Designing a nanobody against acyl carrier protein

The target is acyl carrier protein from Actinomycetota.

Target sequence: MSQVDRNVVVDVVRNQLADILEIDPSSINEGHSFADDLGADSIALIELVDCLEQEFSQTLPDFQFDDDDLVNLRTVADAVDYIVRAHG

Starting nanobody, numbered sequentially along the chain: EVQLVESGGGLVQAGGSLRLSCAASGFTFSDYPLGWYRQAPGKQRVVVASIFSSGKTRYPDSVKGRFTISRDNAKNTVYLQMNSLKPEDTAVYYCAKRTIDDGIFSTHWGQGTQVTVSS

The predicted pose of the binder on its target:
């Protein structure tokens, strides 16, 4: 089944991002910008994209972020919405 | 001028092992995460291992426990140790480096090395 619960996706994204940035997951909100609010640099974003592709390819085997779509992923919510749309 | 050159592929019987190497140049090797991907005939390229700049590693469930990624920053080389190989592991294996410039993602790929696992 490719359908996912949005709240589950939010939790996975927050936990993966918190691990990369070495911060508490509870400090991350969906409205946060990766760069402006969370201070994520290019390496952190690359690592996040990799983590999320690996995690969600287990539920949707062909799941990958399209490189052309990555320019539009500025906030945590953007990443969550992308993943949910890909599964729906 | 990022260059990634894979080697170590070949034909192996199921249950066997292979070790792949990827020689990297043209960037500050230790600063970047690196990954191994594979592409089976008629399928998309998919990640099978990643190693982050911190040294942390990640694997999809399909290879976890069988594949190990490692890096040698002194030699600018990333490795993939593949154990307990199965016929479904047959693919071209690629070393990859993702880059972001001005918000634009792109991926640098090696030319690939063929791994064939016979039953």
């Amino acid at each position: 089944m490719s359908q996912v619960d949005r709240n589950v996706v939010v939790d996975v994204v927050r936990n993966q991002l918190a691990d990369i940035l070495e911060i508490d997951p509870s400090s991350i909100n969906e409205g946060h910008s990766f760069a402006d609010d969370l201070g994520a640099d290019s390496i952190a974003l690359i690592e996040l994209v990799d983590c999320l592709e690996q995690e969600f390819s287990q539920t949707l085997p062909d799941f990958q972020f399209d490189d052309d779509d990555l320019v539009n992923l500025r906030t945590v919510a953007d990443a969550v919405d992308y993943i949910v749309r890909a599964h729906g | 001028e990022v260059q990634l050159v894979e080697s170590g592929g070949g034909l192996v019987q199921a249950g066997g092992s292979l070790r792949l190497s990827c020689a990297a140049s043209g960037f500050t090797f230790s600063d970047y995460p690196l990954g191994w991907y594979r592409q089976a005939p008629g399928k998309q390229r998919v990640v099978v291992a990643s190693i982050f700049s911190s040294g942390k590693t990640r694997y999809p469930d399909s290879v976890k426990g069988r594949f190990t990624i490692s890096r040698d920053n002194a030699k600018n080389t990333v490795y993939l140790q593949m154990n307990s190989l199965k016929p479904e592991d047959t693919a071209v294996y690629y070393c990859a480096k993702r880059t972001i410039d001005d918000g634009i993602f792109s991926t640098h790929w090696g030319q690939g090395t063929q791994v064939t696992v016979s039953s």

All structures and binding effects here are computed rather than measured, and they may be mistaken.

We begin with Ser53→His/Thr99→Phe, in the binder's CDR2 and CDR3 loops, and the predicted effect is positive. His53 keeps serine's hydrogen bonds to target Glu47, and its larger ring also reaches target Ile43. Position 99 only grazes the target either way, so histidine is the likelier contributor, though the two are not tested separately. This design becomes the reference, the best so far, on which we build.

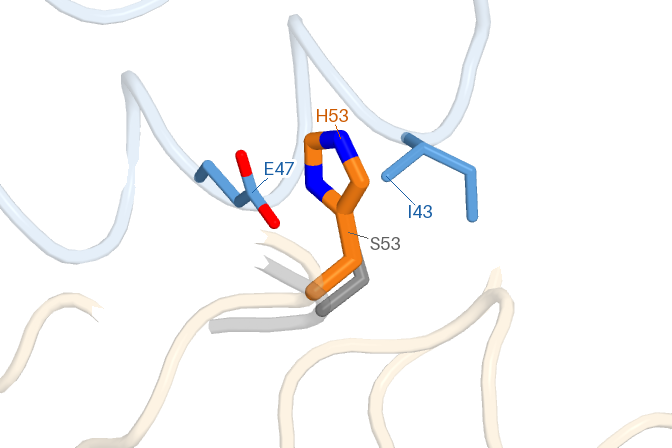
Ser53→His beside target Ile43 and Glu47, with the old side chain gray, the new one orange and the target's residues blue. These views use one predicted model apiece and draw its polar contacts as dashes; the text goes by what most predictions agree on, which may be fewer bonds.

Next comes Tyr32→Leu in CDR1, which is predicted to bind much more weakly. Tyrosine rests against target Ile43, whereas leucine finds no lasting contact. Being hydrophobic is apparently not enough here.

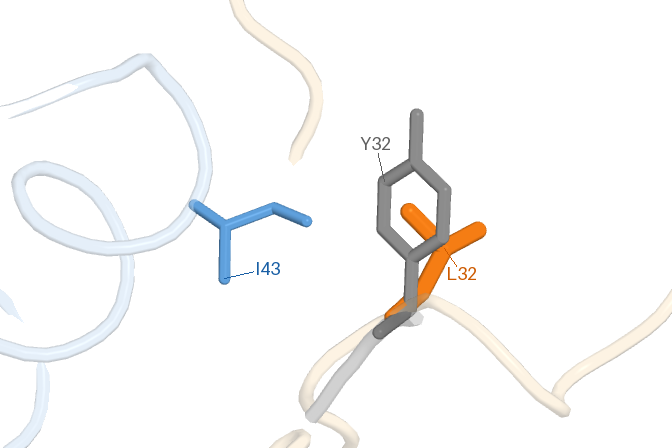
Tyr32→Leu beside target Ile43.

One residue along, Pro33→Ala is strongly disfavored by the calculation. The proline ring sits against Ile43, Ile46 and Glu47 on a target helix. Alanine merely brushes Glu47, and the lost packing probably explains the cost.

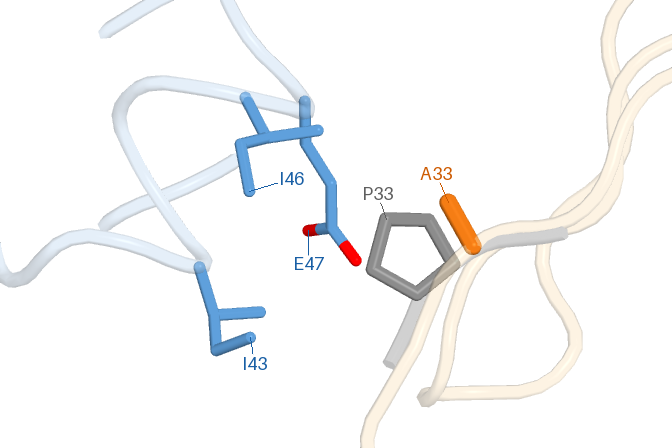
Pro33→Ala with target Ile43, Ile46 and Glu47.

For Phe52→His in CDR2, the predicted effect is strongly negative. Phenylalanine lies across target Glu47, Asp50 and Cys51. A smaller, more polar ring may cover that surface poorly, but the variant yields no reliable complex to inspect.

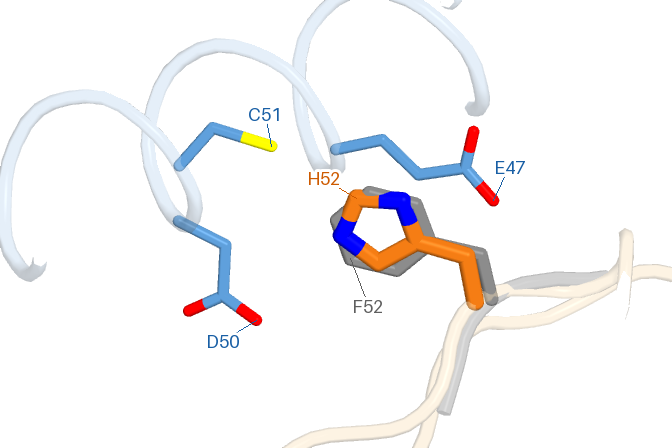
Phe52→His with target Glu47, Asp50 and Cys51.

The next step, Phe52→Tyr/Gly103→Thr/Phe105→Met, spans CDR2 and CDR3 and is predicted to bind more tightly. Tyr52 still covers target Glu47 and Asp50, giving up Cys51 but adding a hydrogen bond to Asp50, a natural partner for a hydroxyl. Thr103 meets target Val71, while Met105 keeps the hydrophobic contacts with target Ile46, Val49 and Leu70 and loses Leu45. This step alone cannot assign the credit, and all three replacements enter the reference.

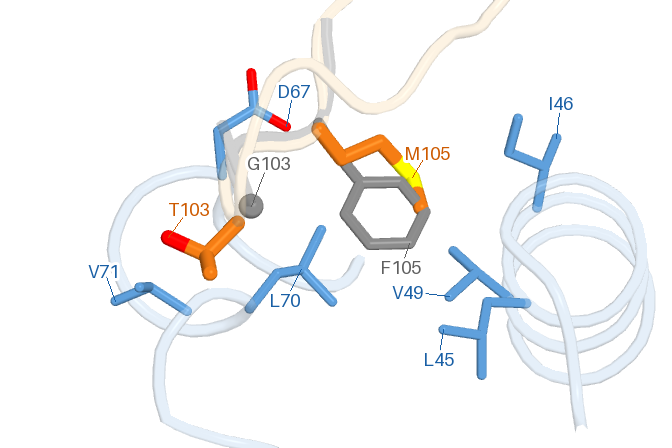
Phe105→Met and Gly103→Thr among target Leu45, Ile46, Val49, Leu70 and Val71.

Reversing one of them, Met105→Phe, leaves predicted binding about the same. The ring adds contacts with target Leu45 and Asp67 to no evident benefit, so either hydrophobic side chain seems to serve this patch. The reference keeps methionine.

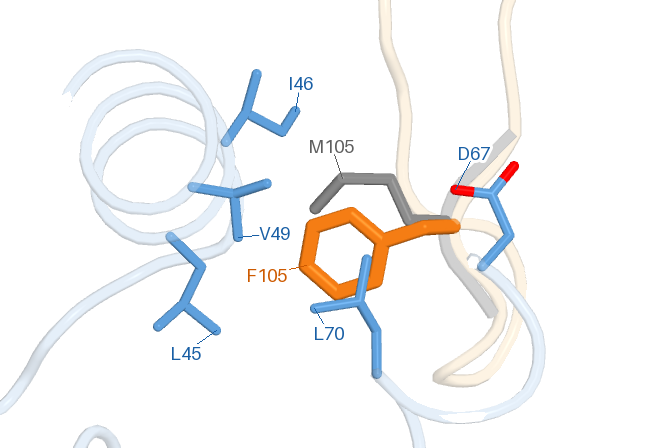
Met105→Phe among target Leu45, Ile46, Val49, Asp67 and Leu70.

Back in CDR1, the calculation strongly disfavors Tyr32→Val. Like leucine, valine fails to hold target Ile43, and binder Met105 also slips off target Ile46. Both aliphatic replacements suggest that the reach or flat face of tyrosine matters.

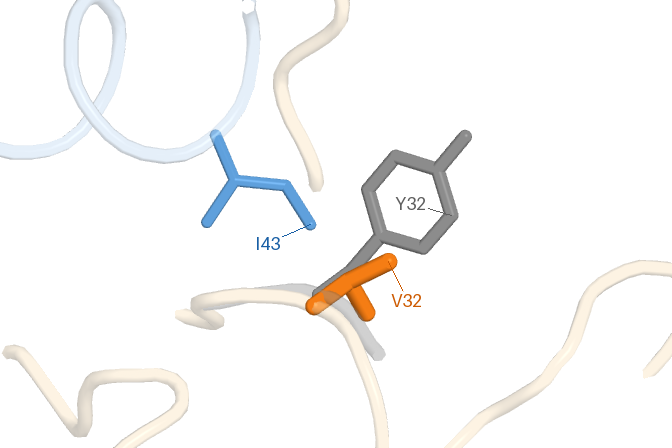
Tyr32→Val beside target Ile43.

With Tyr52→Asp/Phe99→His, the nanobody is predicted to bind far more weakly. Asp52 loses the hydrogen bond to target Asp50 and puts a negative charge next to target Glu47, and binder Ser50 loses its own bond to Asp50. Position 99 still scarcely meets the target, so repulsion and lost coverage at 52 are the likely causes.

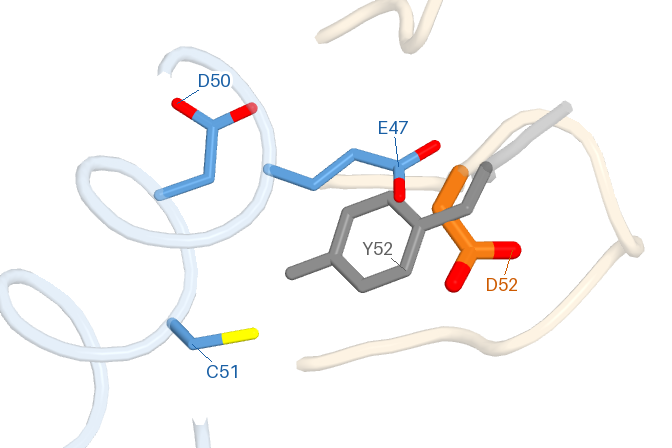
Tyr52→Asp with target Glu47, Asp50 and Cys51.

Now take Tyr52→Phe/Ile100→Val, whose predicted effect is strongly negative. Removing the hydroxyl removes a hydrogen bond to target Asp50. In CDR3, isoleucine spans target Ser42, Leu45 and Ile46, and the shorter valine no longer reaches Leu45. Either loss, or both, could be responsible.

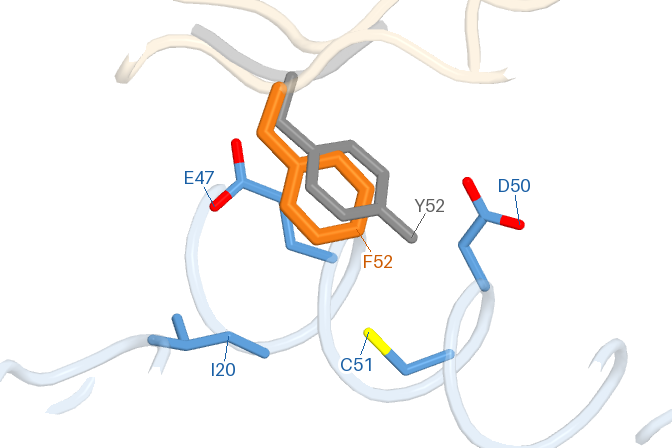
Tyr52→Phe with target Glu47, Asp50 and Cys51.

Pro33→His/Arg58→Tyr/Arg98→Lys changes all three CDRs and is heavily disfavored by the calculation. In the reference, Pro33 fits against the target helix, while Arg58 and Arg98 form salt bridges with target Glu55 and Glu53, respectively. Histidine adds bulk and tyrosine removes a charge, but the variant cannot be placed with confidence, so the cause stays open.

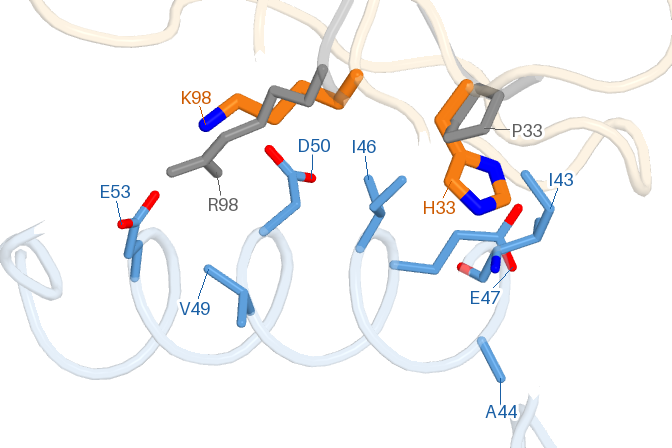
Pro33→His and Arg98→Lys, overlaid on the reference pose, near target Ile43, Ile46, Glu47 and Glu53.

Within CDR3, Phe99→Thr/Ile100→Leu is essentially neutral in the calculation, and the reference stands. Leucine reaches target Ser42, Leu45 and Ile46 just as isoleucine does. Position 99 stays at the margin, which fits the idea that His53 supplied the gain in our first step.

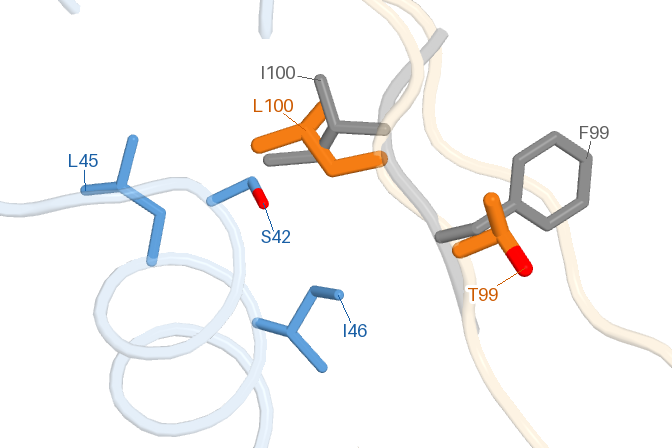
Phe99→Thr and Ile100→Leu with target Ser42, Leu45 and Ile46.

Tyr52→Ile is predicted to bind much more weakly. Isoleucine keeps contact with target Glu47 but neither touches nor hydrogen-bonds to Asp50, and binder Ser50 loses that partner too. Taken together, the replacements at 52 suggest a preference for a broad, six-membered aromatic ring.

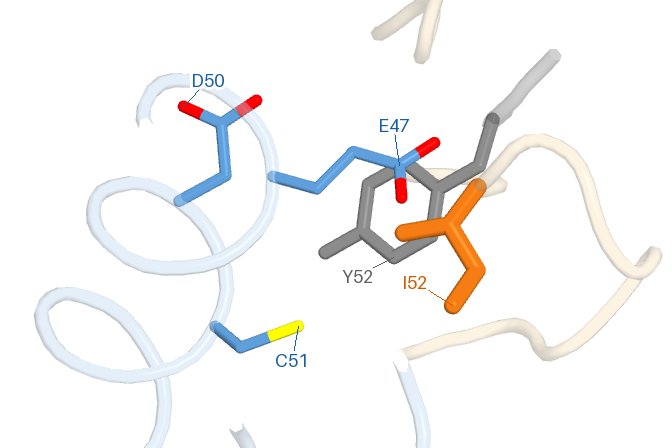
Tyr52→Ile with target Glu47, Asp50 and Cys51.

For Arg98→Ala/Met105→His, the predicted effect is large and negative. Alanine cannot form arginine's salt bridge to target Glu53, and histidine brings polarity to a position facing target Ile46, Val49 and Leu70. Both are plausible costs, but there is no trustworthy model of this complex to confirm either.

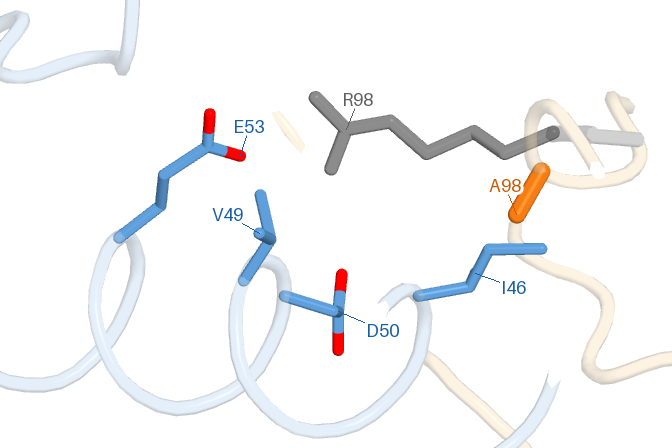
Arg98→Ala, overlaid on the reference pose, near target Ile46, Val49, Asp50 and Glu53.

Then comes Thr103→Gly, which is favored by the calculation. Threonine leans on target Val71, whereas glycine only skims Asp67, Leu70 and Val71, so the contacts at this position do not explain the gain. Perhaps glycine's flexible backbone lets CDR3 settle more comfortably. The reference now carries glycine again, leaving Tyr52 as the likeliest source of the gain from the step that introduced Thr103.

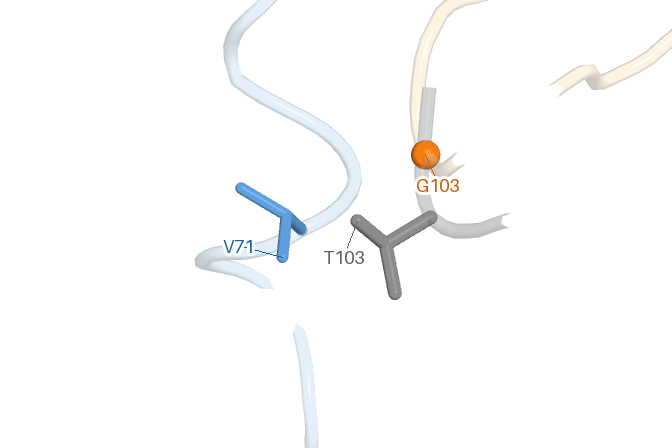
Thr103→Gly beside target Val71.

On this new reference, Pro33→Ala/Ile100→Leu/Ile104→Glu is predicted to bind far more weakly. Alanine again gives up proline's packing, which was costly by itself, while Leu100 preserves isoleucine's contacts. In CDR3, Glu104 trades a contact with target Asp67 for a negative charge near target Asp68. That repulsion may add to the penalty, but we cannot separate it out.

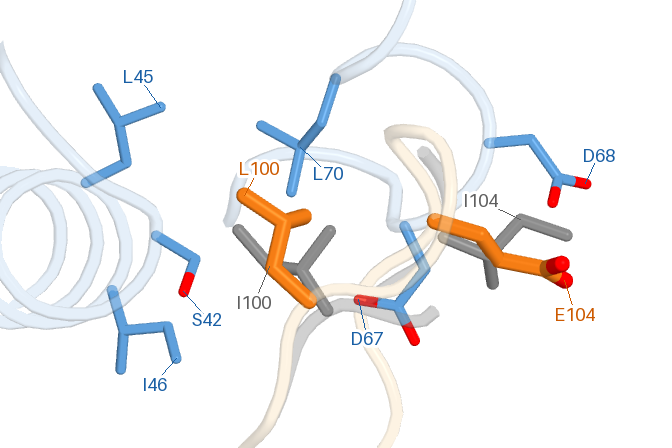
Ile100→Leu and Ile104→Glu with target Ser42, Leu45, Ile46, Asp67 and Asp68.

The predicted effect of Ile104→Tyr/Met105→Lys is negative. Tyrosine touches target Asp67 as isoleucine does. Lysine gains a salt bridge to target Glu53 and a hydrogen bond to the backbone of target Phe65, but of methionine's packing partners it keeps only Leu70. The new polar contacts may not repay leaving target Ile46 and Val49, although tyrosine could share the blame.

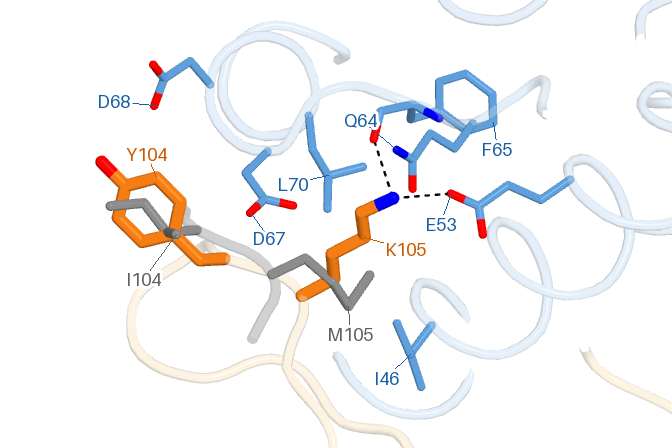
Ile104→Tyr and Met105→Lys with target Ile46, Glu53, Phe65, Asp67 and Leu70.

In CDR2, Ser50→Asn is strongly disfavored by the calculation. Serine hydrogen-bonds to target Asp50 and Gln54, while asparagine only presses against Asp50. Binder Pro33 also loses its contact with target Glu47, and binder His53 its hydrogen bonds there, suggesting that the larger side chain pushes the surfaces out of register.

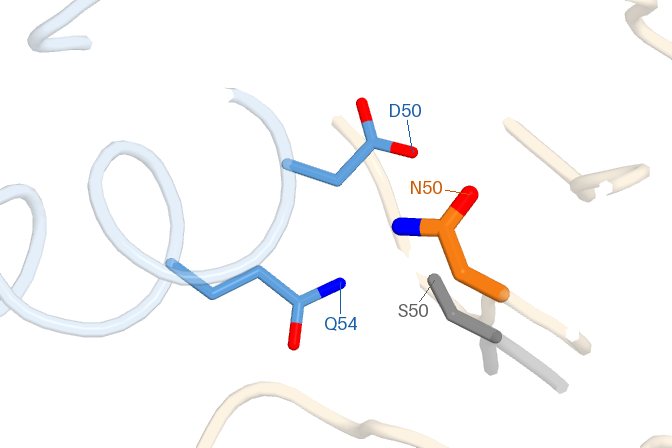
Ser50→Asn with target Asp50 and Gln54.

With Pro33→Asn, binding is predicted to be much weaker. Asparagine stays near target Ile43, Ile46 and Glu47 but hardly engages them, and binder His53 again loses its hydrogen bonds to Glu47. As with alanine, the likely lesson is that proline's compact, rigid ring fits this helix unusually well.

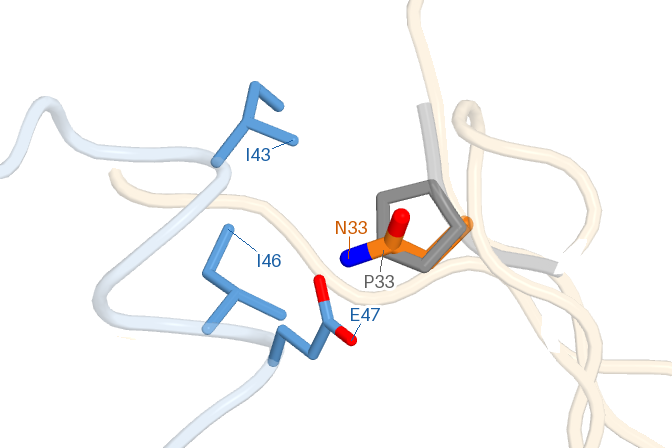
Pro33→Asn with target Ile43, Ile46 and Glu47.

The best design overall therefore carries Phe52→Tyr/Ser53→His/Thr99→Phe/Phe105→Met. It is predicted to bind far more tightly than the starting nanobody, and its interface is modelled with confidence.

Final sequence: EVQLVESGGGLVQAGGSLRLSCAASGFTFSDYPLGWYRQAPGKQRVVVASIYHSGKTRYPDSVKGRFTISRDNAKNTVYLQMNSLKPEDTAVYYCAKRFIDDGIMSTHWGQGTQVTVSS

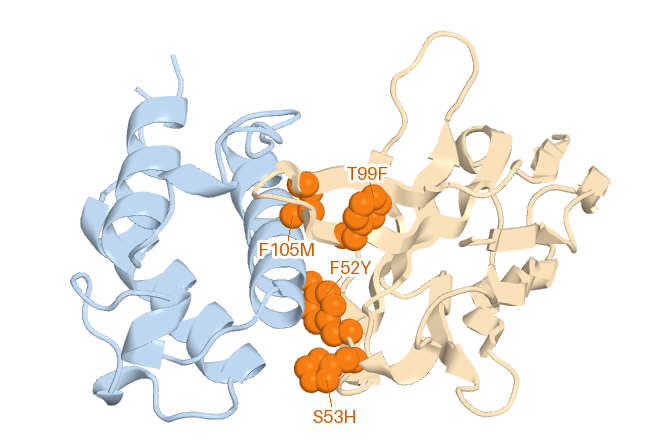
The final complex, with the target pale blue, the binder pale orange and the side chains that differ from the start as orange spheres.

So what does this target want? The predictions favor a binder that covers the hydrophobic side chains of its helices and pairs with the acidic residues beside them. For the hydrophobic part, that means Tyr32 and Pro33 against target Ile43, isoleucine or leucine at 100 to reach target Leu45, and methionine or phenylalanine at 105 over target Ile46, Val49 and Leu70.

For the polar part, they favor a small Ser50 and an aromatic Tyr52 bonding to target Asp50, and probably His53 at target Glu47. The best design retains salt bridges from binder Lys56, Arg58 and Arg98 to target Asp19, Glu55 and Glu53, though none is tested alone. Glycine is preferred to threonine at binder position 103, and 99 seems to matter little.

The predictions argue against replacing Pro33, putting aliphatic side chains at 32 or 52, or enlarging Ser50. Less certainly, they also discourage shortening 100, making 105 polar, and bringing negative charges close to this acidic surface.